# Stepwise mutation of a minibinder against a bacterial kinase

The target was a bacterial protein kinase family protein.

Target sequence: MSFAARLTAYSAVSTSLALLSDRALAKVLDAAAPIGSGIGGKSALLEVAGMPVFVKRVPLTDLERWPENVRSTANLFELPLFCHYGIGGPGFGAWRELAAHAMTTSWVLAGDYEGFPLMYHWRVVPDSTPLPEELSDIEGTVAFWGGGSQVRRRIEELRDSSASIALFLEYIPQNVHQWLGEQINARGEAADRACAMVERNLEAGISFMNARGLLHFDAHFQNILTDGERLYFADYGLAISSRFELSKDESAFFERHQNYDRCYTAMYTSQWLVTALFGSGREDREARLCAYAQGEVPTGAPATAAAILARDAPAAVVMTDFFRRLQHESRQAPYPIEL

Starting binder sequence: MSERARELLELFRSLDPAERFRLFDERVRELVRRINSPSTSDEERERLKRELGDVLEGYGEVQIEEDEAPEDINAFFRPSGYDIAAIVRASRRQ

Structure prediction before any mutation:
Amino acid sequence: MSFAARLTAYSAVSTSLALLSDRALAKVLDAAAPIGSGIGGKSALLEVAGMPVFVKRVPLTDLERWPENVRSTANLFELPLFCHYGIGGPGFGAWRELAAHAMTTSWVLAGDYEGFPLMYHWRVVPDSTPLPEELSDIEGTVAFWGGGSQVRRRIEELRDSSASIALFLEYIPQNVHQWLGEQINARGEAADRACAMVERNLEAGISFMNARGLLHFDAHFQNILTDGERLYFADYGLAISSRFELSKDESAFFERHQNYDRCYTAMYTSQWLVTALFGSGREDREARLCAYAQGEVPTGAPATAAAILARDAPAAVVMTDFFRRLQHESRQAPYPIEL
Amino acid sequence: MSERARELLELFRSLDPAERFRLFDERVRELVRRINSPSTSDEERERLKRELGDVLEGYGEVQIEEDEAPEDINAFFRPSGYDIAAIVRASRRQ
């Protein structure tokens, strides 16, 4: 869809939703086609003003609903900062996710960068959602995250929440995991063009966000959407911004992680490509990446994929080791700042 | 898996990935439109929701069967929230 068409749809969809009372909006949501649920909330698909609209309900805890905390971007639960690393944590709250969508939508509307889904509207709605299965073992989850009362409180308030923020988002048809898999399996020039588009858009989008003070922290191929022409960075549940109400420790964390999204996507893309091209299990994949980091040519890969692997393998090896330590040794593992 | 979901799985298996996605997307959009229509009866809406569930399950299963990425990549980089594409995988509730 062209930029002009996206702006026209934004005006029509946003106005239609903004004019609904809470009662009328509740009827629209009750009629919506449910699609899925999990850690980040419930999803549905609507038709508004002739446009498909993706609705994401993000649980809004009682702490987040206190009058002094409405729209606060502070780390209200005082979660440990290693919860940003995307290994199954409970997320940093609905107000932060909303704030990130407000930032990225403003950038698209201003014509500064087009690679984000538009947020047409948002509303606090009554909602009760059981914990996703991944968090249903509360004791096990708390133990994994270091046994702290902050993580326990976060999970217990998620369990007991009676409201959500409904985010009304631009519908983008595929994620990169699915789309690039199709292109790689087609081989030849299609695979090369697809890899080049993904590489170019990852670099451009991450550089743009990070220069504007937004670190994504979860930019893997299931959180990045595509229409086959560009990438759209979505799912901001772990994002952090210099424009948020950060503590001193969070500001320091933000500064230490300026390269995080670039290094994360170098690691994820490299692992993803080796798996997709060679069918590798974890040991073979890691061995290949070590060899590529030492200068071995990635034979059997399309030319563009081989170039990506050769460039990114050194960072991928370091980041893979970091994530292994986080997952299997300690959530306190030091981030390798020197990448 | 329902008998209907199994039929849809076989249909999706018979198509190449691009044709399969096109058919899946077309059916989801049509079902969503009918489910959300104010003229759709409560009984018909529930039937359409069951059909949507079967479409999601059949498509999700073929995507998993043909996904060359090991489960450990997805577990290693677990999603922290939902996106549109995760819908297909999540529809496989076990």
């Amino acid at each position: 869809m062209s930029f002009a068409a996206r702006l026209t749809a934004y005006s029509a969809v946003s106005t239609s939703l903004a004019l609904l009372s809470d009662r009328a909006l509740a009827k629209v949501l009750d009629a919506a086609a449910p699609i899925g649920s999990g850690i980040g909330g419930k999803s549905a698909l609507l038709e508004v003003a002739g446009m498909p609209v993706f609705v994401k309900r993000v649980p809004l805890t009682d702490l987040e609903r206190w009058p002094e905390n409405v729209r606060s971007t502070a780390n209200l639960f005082e979660l440990p900062l290693f919860c940003h690393y995307g290994i199954g944590g409970p997320g940093f709250g609905a107000w932060r996710e909303l704030a990130a969508h407000a930032m990225t939508t403003s950038w698209v509307l201003a014509g500064d960068y087009e690679g984000f889904p538009l947020m047409y509207h948002w509303r606090v709605v009554p909602d009760s959602t059981p914990l996703p299965e991944e968090l249903s073992d509360i004791e096990g989850t708390v133990a994994f995250w270091g046994g702290g009362s902050q993580v326990r409180r976060r999970i217990e308030e998620l369990r007991d929440s009676s409201a959500s923020i409904a985010l009304f988002l631009e519908y983008i048809p595929q994620n990169v995991h699915q789309w690039l898999g199709e292109q790689i399996n087609a081989r030849g020039e299609a695979a090369d063009r697809a890899c080049a588009m993904v590489e170019r858009n990852l670099e451009a989008g991450i550089s743009f966000m990070n220069a504007r003070g937004l670190l994504h922290f979860d930019a893997h191929f299931q959180n990045i959407l595509t229409d086959g022409e560009r990438l759209y960075f979505a799912d901001y549940g772990l994002a952090i911004s210099s424009r948020f109400e950060l503590s001193k420790d969070e500001s320091a964390f933000f500064e230490r992680h300026q390269n995080y999204d670039r290094c994360y996507t170098a690691m994820y893309t490299s692992q993803w490509l080796v798996t997709a091209l060679f069918g590798s299990g974890r040991e073979d994949r890691e061995a290949r990446l070590c060899a590529y980091a030492q200068g071995e040519v990635p034979t059997g890969a399309p030319a563009t994929a081989a170039a990506i692997l050769a460039r990114d393998a050194p960072a991928a090896v370091v980041m893979t080791d970091f994530f292994r330590r986080l997952q299997h040794e300690s959530r306190q593992a030091p981030y390798p700042i020197e990448l | 898996m329902s008998e209907r979901a199994r039929e849809l799985l076989e249909l999706f298996r018979s198509l190449d990935p691009a044709e399969r996605f096109r058919l899946f997307d077309e059916r989801v959009r049509e079902l969503v439109r009918r489910i959300n229509s104010p003229s759709t009866s409560d009984e018909e809406r529930e039937r359409l929701k069951r059909e949507l569930g079967d479409v999601l399950e059949g498509y999700g299963e073929v995507q998993i069967e043909e996904d060359e990425a090991p489960e450990d990549i997805n577990a290693f980089f677990r999603p922290s929230g939902y996106d549109i594409a995760a819908i297909v995988r999540a529809s496989r509730r076990q």

All structures and outcomes here were predicted by computer, and none was measured.

## Step 1: R29E

R29, in the binder's second helix, lay against target Y171. The R29E variant was predicted to bind worse and was dropped, leaving the starting design as the template. It could not be placed reliably on the target, so contacts could not explain the loss.

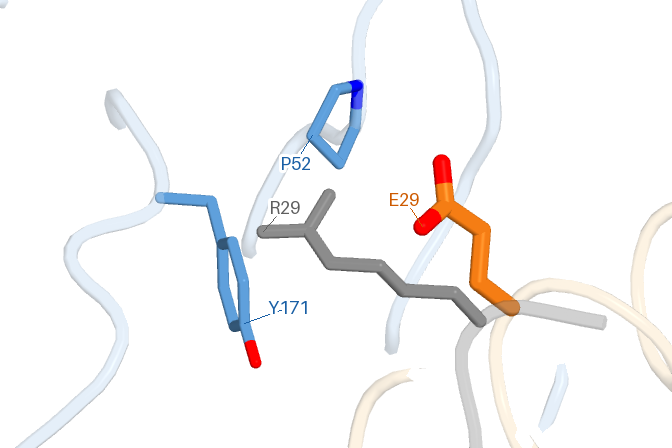
R29E overlaid on the earlier pose near target P52 and Y171, with the old side chain gray, the new one orange and target residues blue. Here and below, any dashes link polar atoms that lie close in one sampled model; the text counts only contacts that most of the models share.

## Step 2: D67S

D67, in the binder's third helix, hydrogen-bonded to target H177. The predicted verdict on D67S was an impaired binder. No dependable pose emerged, but serine may have been too short to keep that bond.

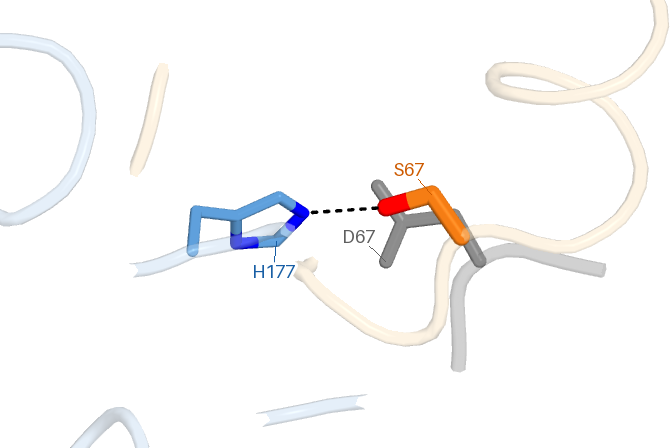
D67S beside target H177.

## Step 3: N36T

Binder N36, in helix 2, touched target L46 and hydrogen-bonded to the backbone of L45. With N36T, predicted binding went up, and this variant became the template. Threonine kept only the L46 contact, suggesting that its compact, partly nonpolar side chain was worth more here than the hydrogen bond.

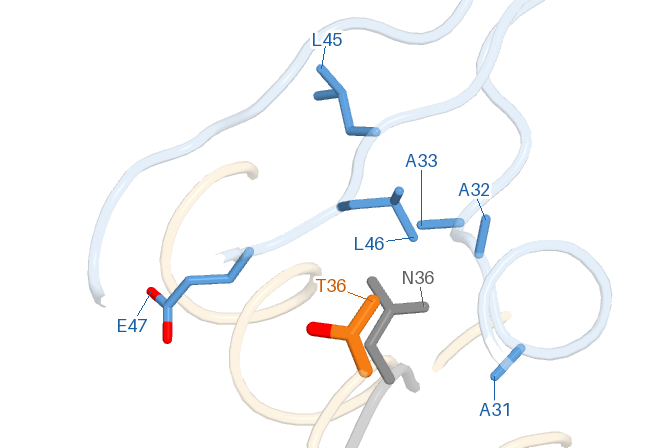
N36T near target L45, L46 and E47.

## Step 4: Q63H

Binder Q63, in helix 3, only grazed target Q178. The Q63H variant was modelled as a weaker binder than the template. Its placement was uncertain, which left the cause unclear.

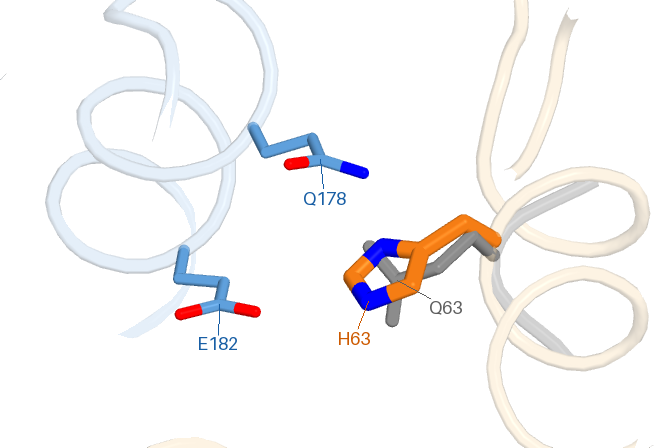
Q63H near target Q178 and E182.

## Step 5: P70F

Binder P70, in helix 3, rested on target T275. The P70F variant was predicted to bind far better and was kept as the template. The phenylalanine reached target H177, W272, T275 and A276, probably covering a patch that proline had left largely exposed. Elsewhere, binder N74 gained a hydrogen bond to target Q222, while binder D25 lost one to target Y171.

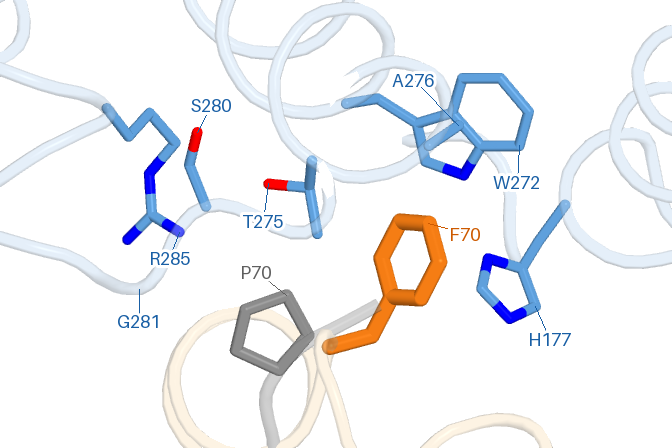
P70F with target H177, W272, T275 and A276.

## Step 6: I73H

Binder I73, one helical turn further on, contacted target Y268, Q271, T275 and R285. For I73H, the computed verdict was an equivalent binder, so the template stood. Histidine kept the first two contacts and exchanged the others for target W272, while binder N74 lost its bond to target Q222. These changes may have roughly cancelled.

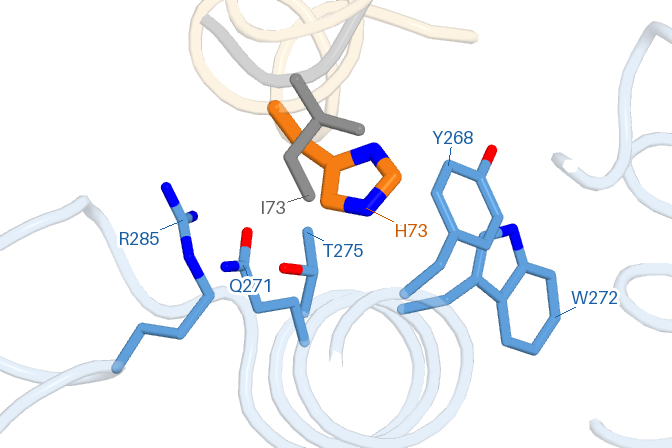
I73H among target Y268, Q271, W272, T275 and R285.

## Step 7: Y59N

Binder Y59, in helix 3, formed a hydrogen bond with target Q178. Y59N sent predicted binding far below the template's. Asparagine made no stable target contact, and although binder R29 picked up target P52, the bond from binder K49 to target D30 and the contact of binder I87 with target I35 both disappeared. Tyrosine's reach and bulk probably helped seat the wider interface.

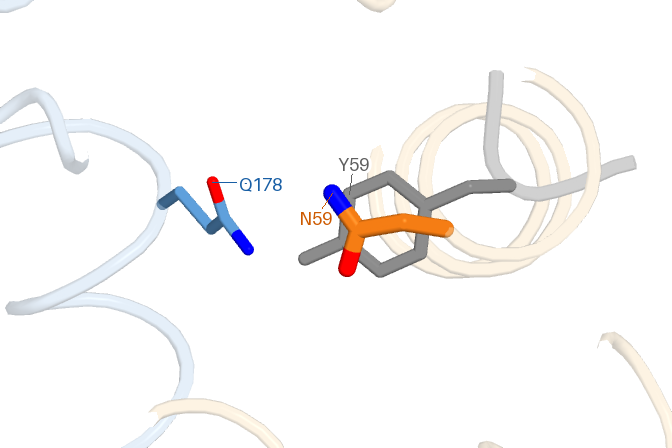
Y59N beside target Q178.

## Step 8: S80D

S80, in a binder loop, hydrogen-bonded to target N223 and the backbone of Q222. The S80D variant was no different from the template in predicted binding and was set aside. Aspartate bonded instead to the backbone of target I39 and G40, and binder R93 gained a salt bridge to target E133. Repulsion between the new carboxylate and nearby target D235 may have offset these gains.

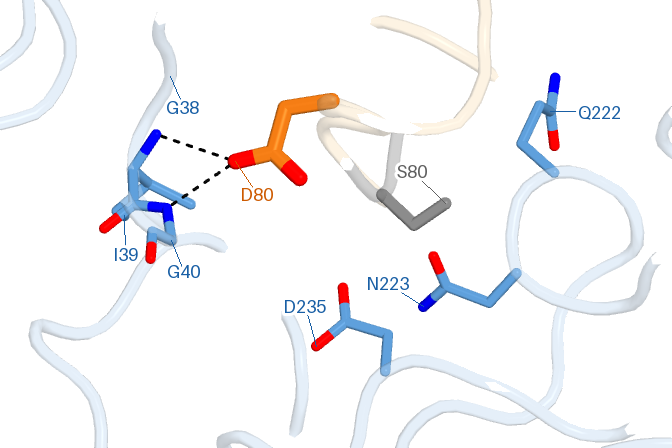
S80D with target I39, G40, Q222, N223 and D235.

## Step 9: T36N

This mutation restored the starting residue at binder position 36, where threonine touched target L46. The T36N variant was expected to bind worse and was discarded. Asparagine touched L46 too and bonded to the backbone of target E47. As in step 3, threonine's fit seemed to matter more than an added hydrogen bond.

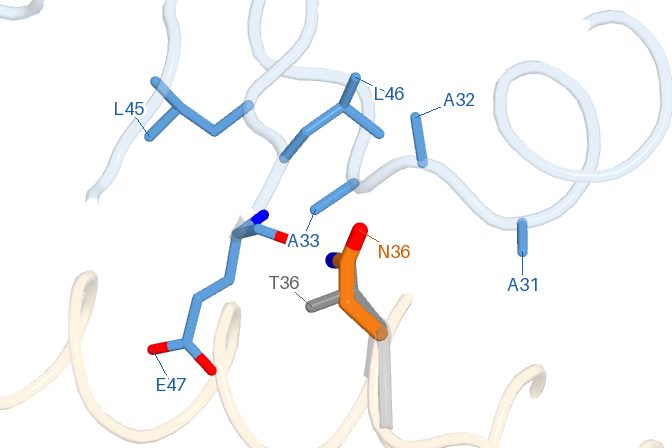
T36N near target L45, L46 and E47.

## Step 10: R78N

Binder loop residue R78 leaned on target E134, and its backbone hydrogen-bonded to target H220. The prediction rated R78N an equivalent binder, and arginine stayed. Asparagine lost the E134 contact but preserved the backbone bond, which may explain the tolerance.

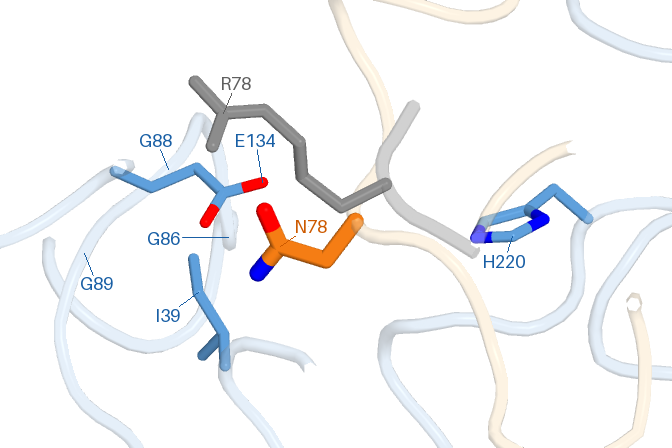
R78N with target I39, E134 and H220.

## Step 11: F70T

Binder F70 sat against target H177, W272, T275 and A276. With F70T, modelled binding fell relative to the template. Threonine reached only H177 and T275. Like proline, it was presumably too small to cover target W272 and A276.

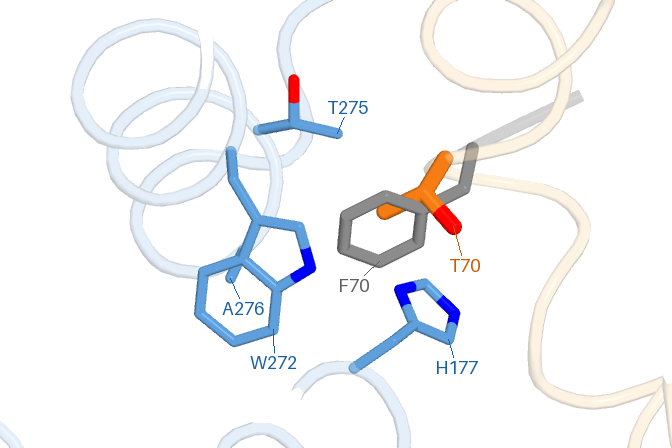
F70T with target H177, W272, T275 and A276.

## Step 12: K49L

Binder K49, in helix 3, touched target P34 and hydrogen-bonded to the backbone of D30. The K49L variant was predicted to bind much like the template and was not adopted. Leucine retained just the P34 contact, so the lysine's hydrogen bond probably contributed little.

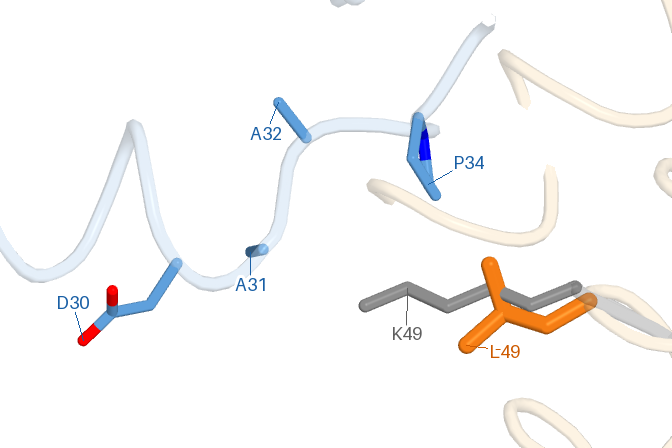
K49L near target D30 and P34.

## Step 13: G81S

Binder loop residue G81 only brushed target S43, F54 and D235. The G81S variant was a keeper, predicted to bind better, and became the template. Serine lightly touched target G40, S43, F54 and K56, and binder L52 gained contact with target P34. These contacts did not clearly explain the gain, though replacing a flexible glycine may have steadied the loop.

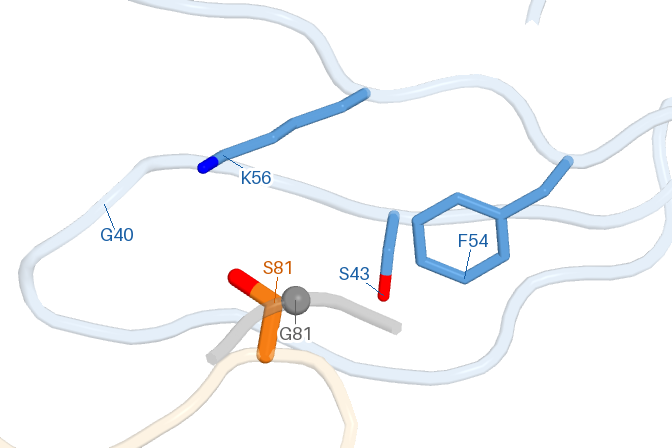
G81S among target G40, S43, F54 and K56.

## Step 14: Y82A

Y82, in the same binder loop, nestled against target F54, L225 and A234, with its backbone bonded to target N175. The modelled verdict on Y82A was an impaired binder. Alanine held no lasting contact, and the pose shifted. Among other changes, binder F76 gained a backbone bond to target Q327, and binder R78 lost a salt bridge to target D218. The tyrosine ring had probably anchored the loop on a hydrophobic patch.

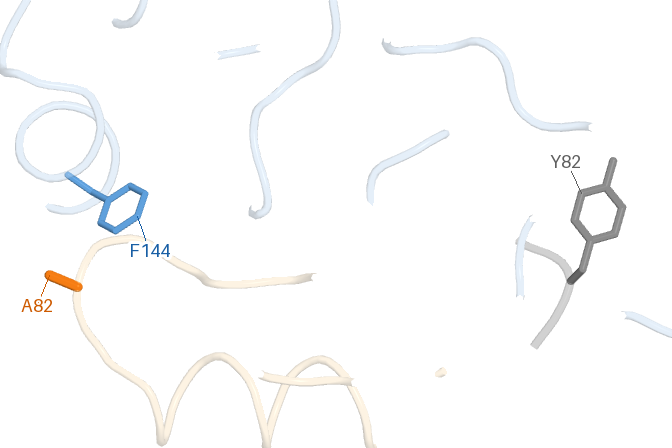
Y82A near target F144, with the old binder laid onto the new pose.

## Step 15: A69L

Binder A69, in helix 3, made only glancing contact with target T275 and S280. A69L left predicted binding flat, and the template was retained. Leucine met target G279, while binder R78 traded its salt bridge with target D218 for a bond to the backbone of G89. The added bulk probably found little to bury.

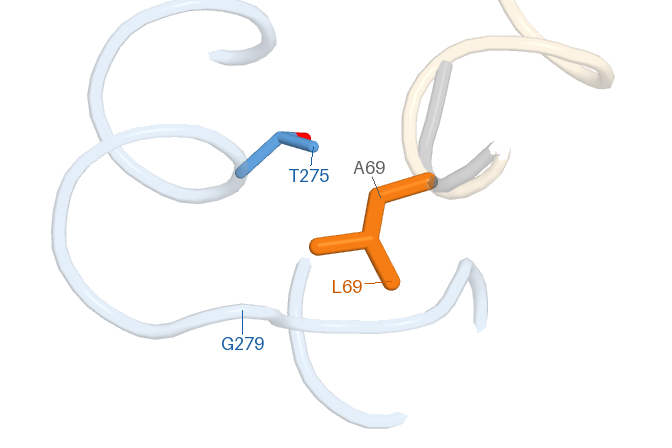
A69L near target T275 and G279.

## Step 16: D25M

Binder D25, in helix 2, scarcely reached target Y171 and P173. The D25M variant was about equal to the template in computed binding and was not carried forward. Methionine settled against both residues. Binder F21 and D83 gained contacts with target Q178 and N175, respectively, but binder R33 left target E47, perhaps balancing the gains.

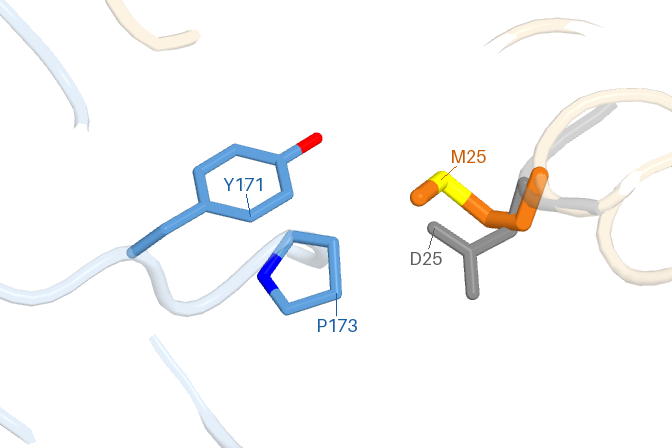
D25M beside target Y171 and P173.

## The final design

The best design was the template from step 13, carrying N36T, P70F and G81S. It was predicted to bind far better than the start, with a confidently modelled interface.

Final binder sequence: MSERARELLELFRSLDPAERFRLFDERVRELVRRITSPSTSDEERERLKRELGDVLEGYGEVQIEEDEAFEDINAFFRPSSYDIAAIVRASRRQ

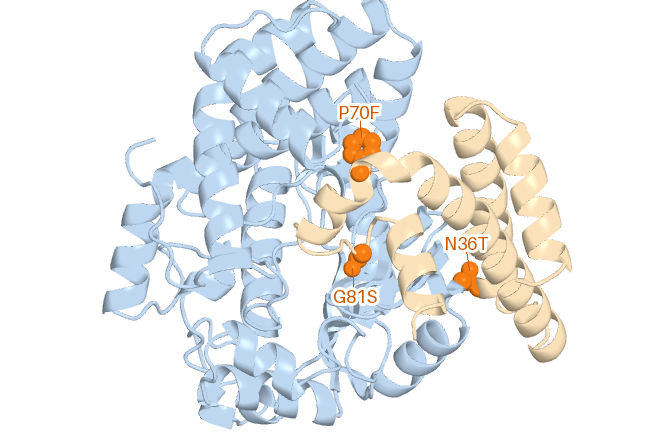
The final complex, with the target pale blue, the binder pale orange and the side chains changed by N36T, P70F and G81S as orange spheres.

## What this target wanted from a binder

The predictions favored large aromatic side chains at three binder positions: F70 against target W272 and its neighbors, Y59 reaching target Q178, and Y82 on target F54, L225 and A234. They also preferred threonine to asparagine at binder position 36, beside target L46, and serine to glycine at binder position 81.

Binder positions 25, 49, 69, 73, 78 and 80 each tolerated the one alternative tried, without predicted benefit even where new contacts formed. The predictions argued against shrinking the three aromatics, and against the binder mutations R29E, Q63H and D67S, whose structural effects remained uncertain.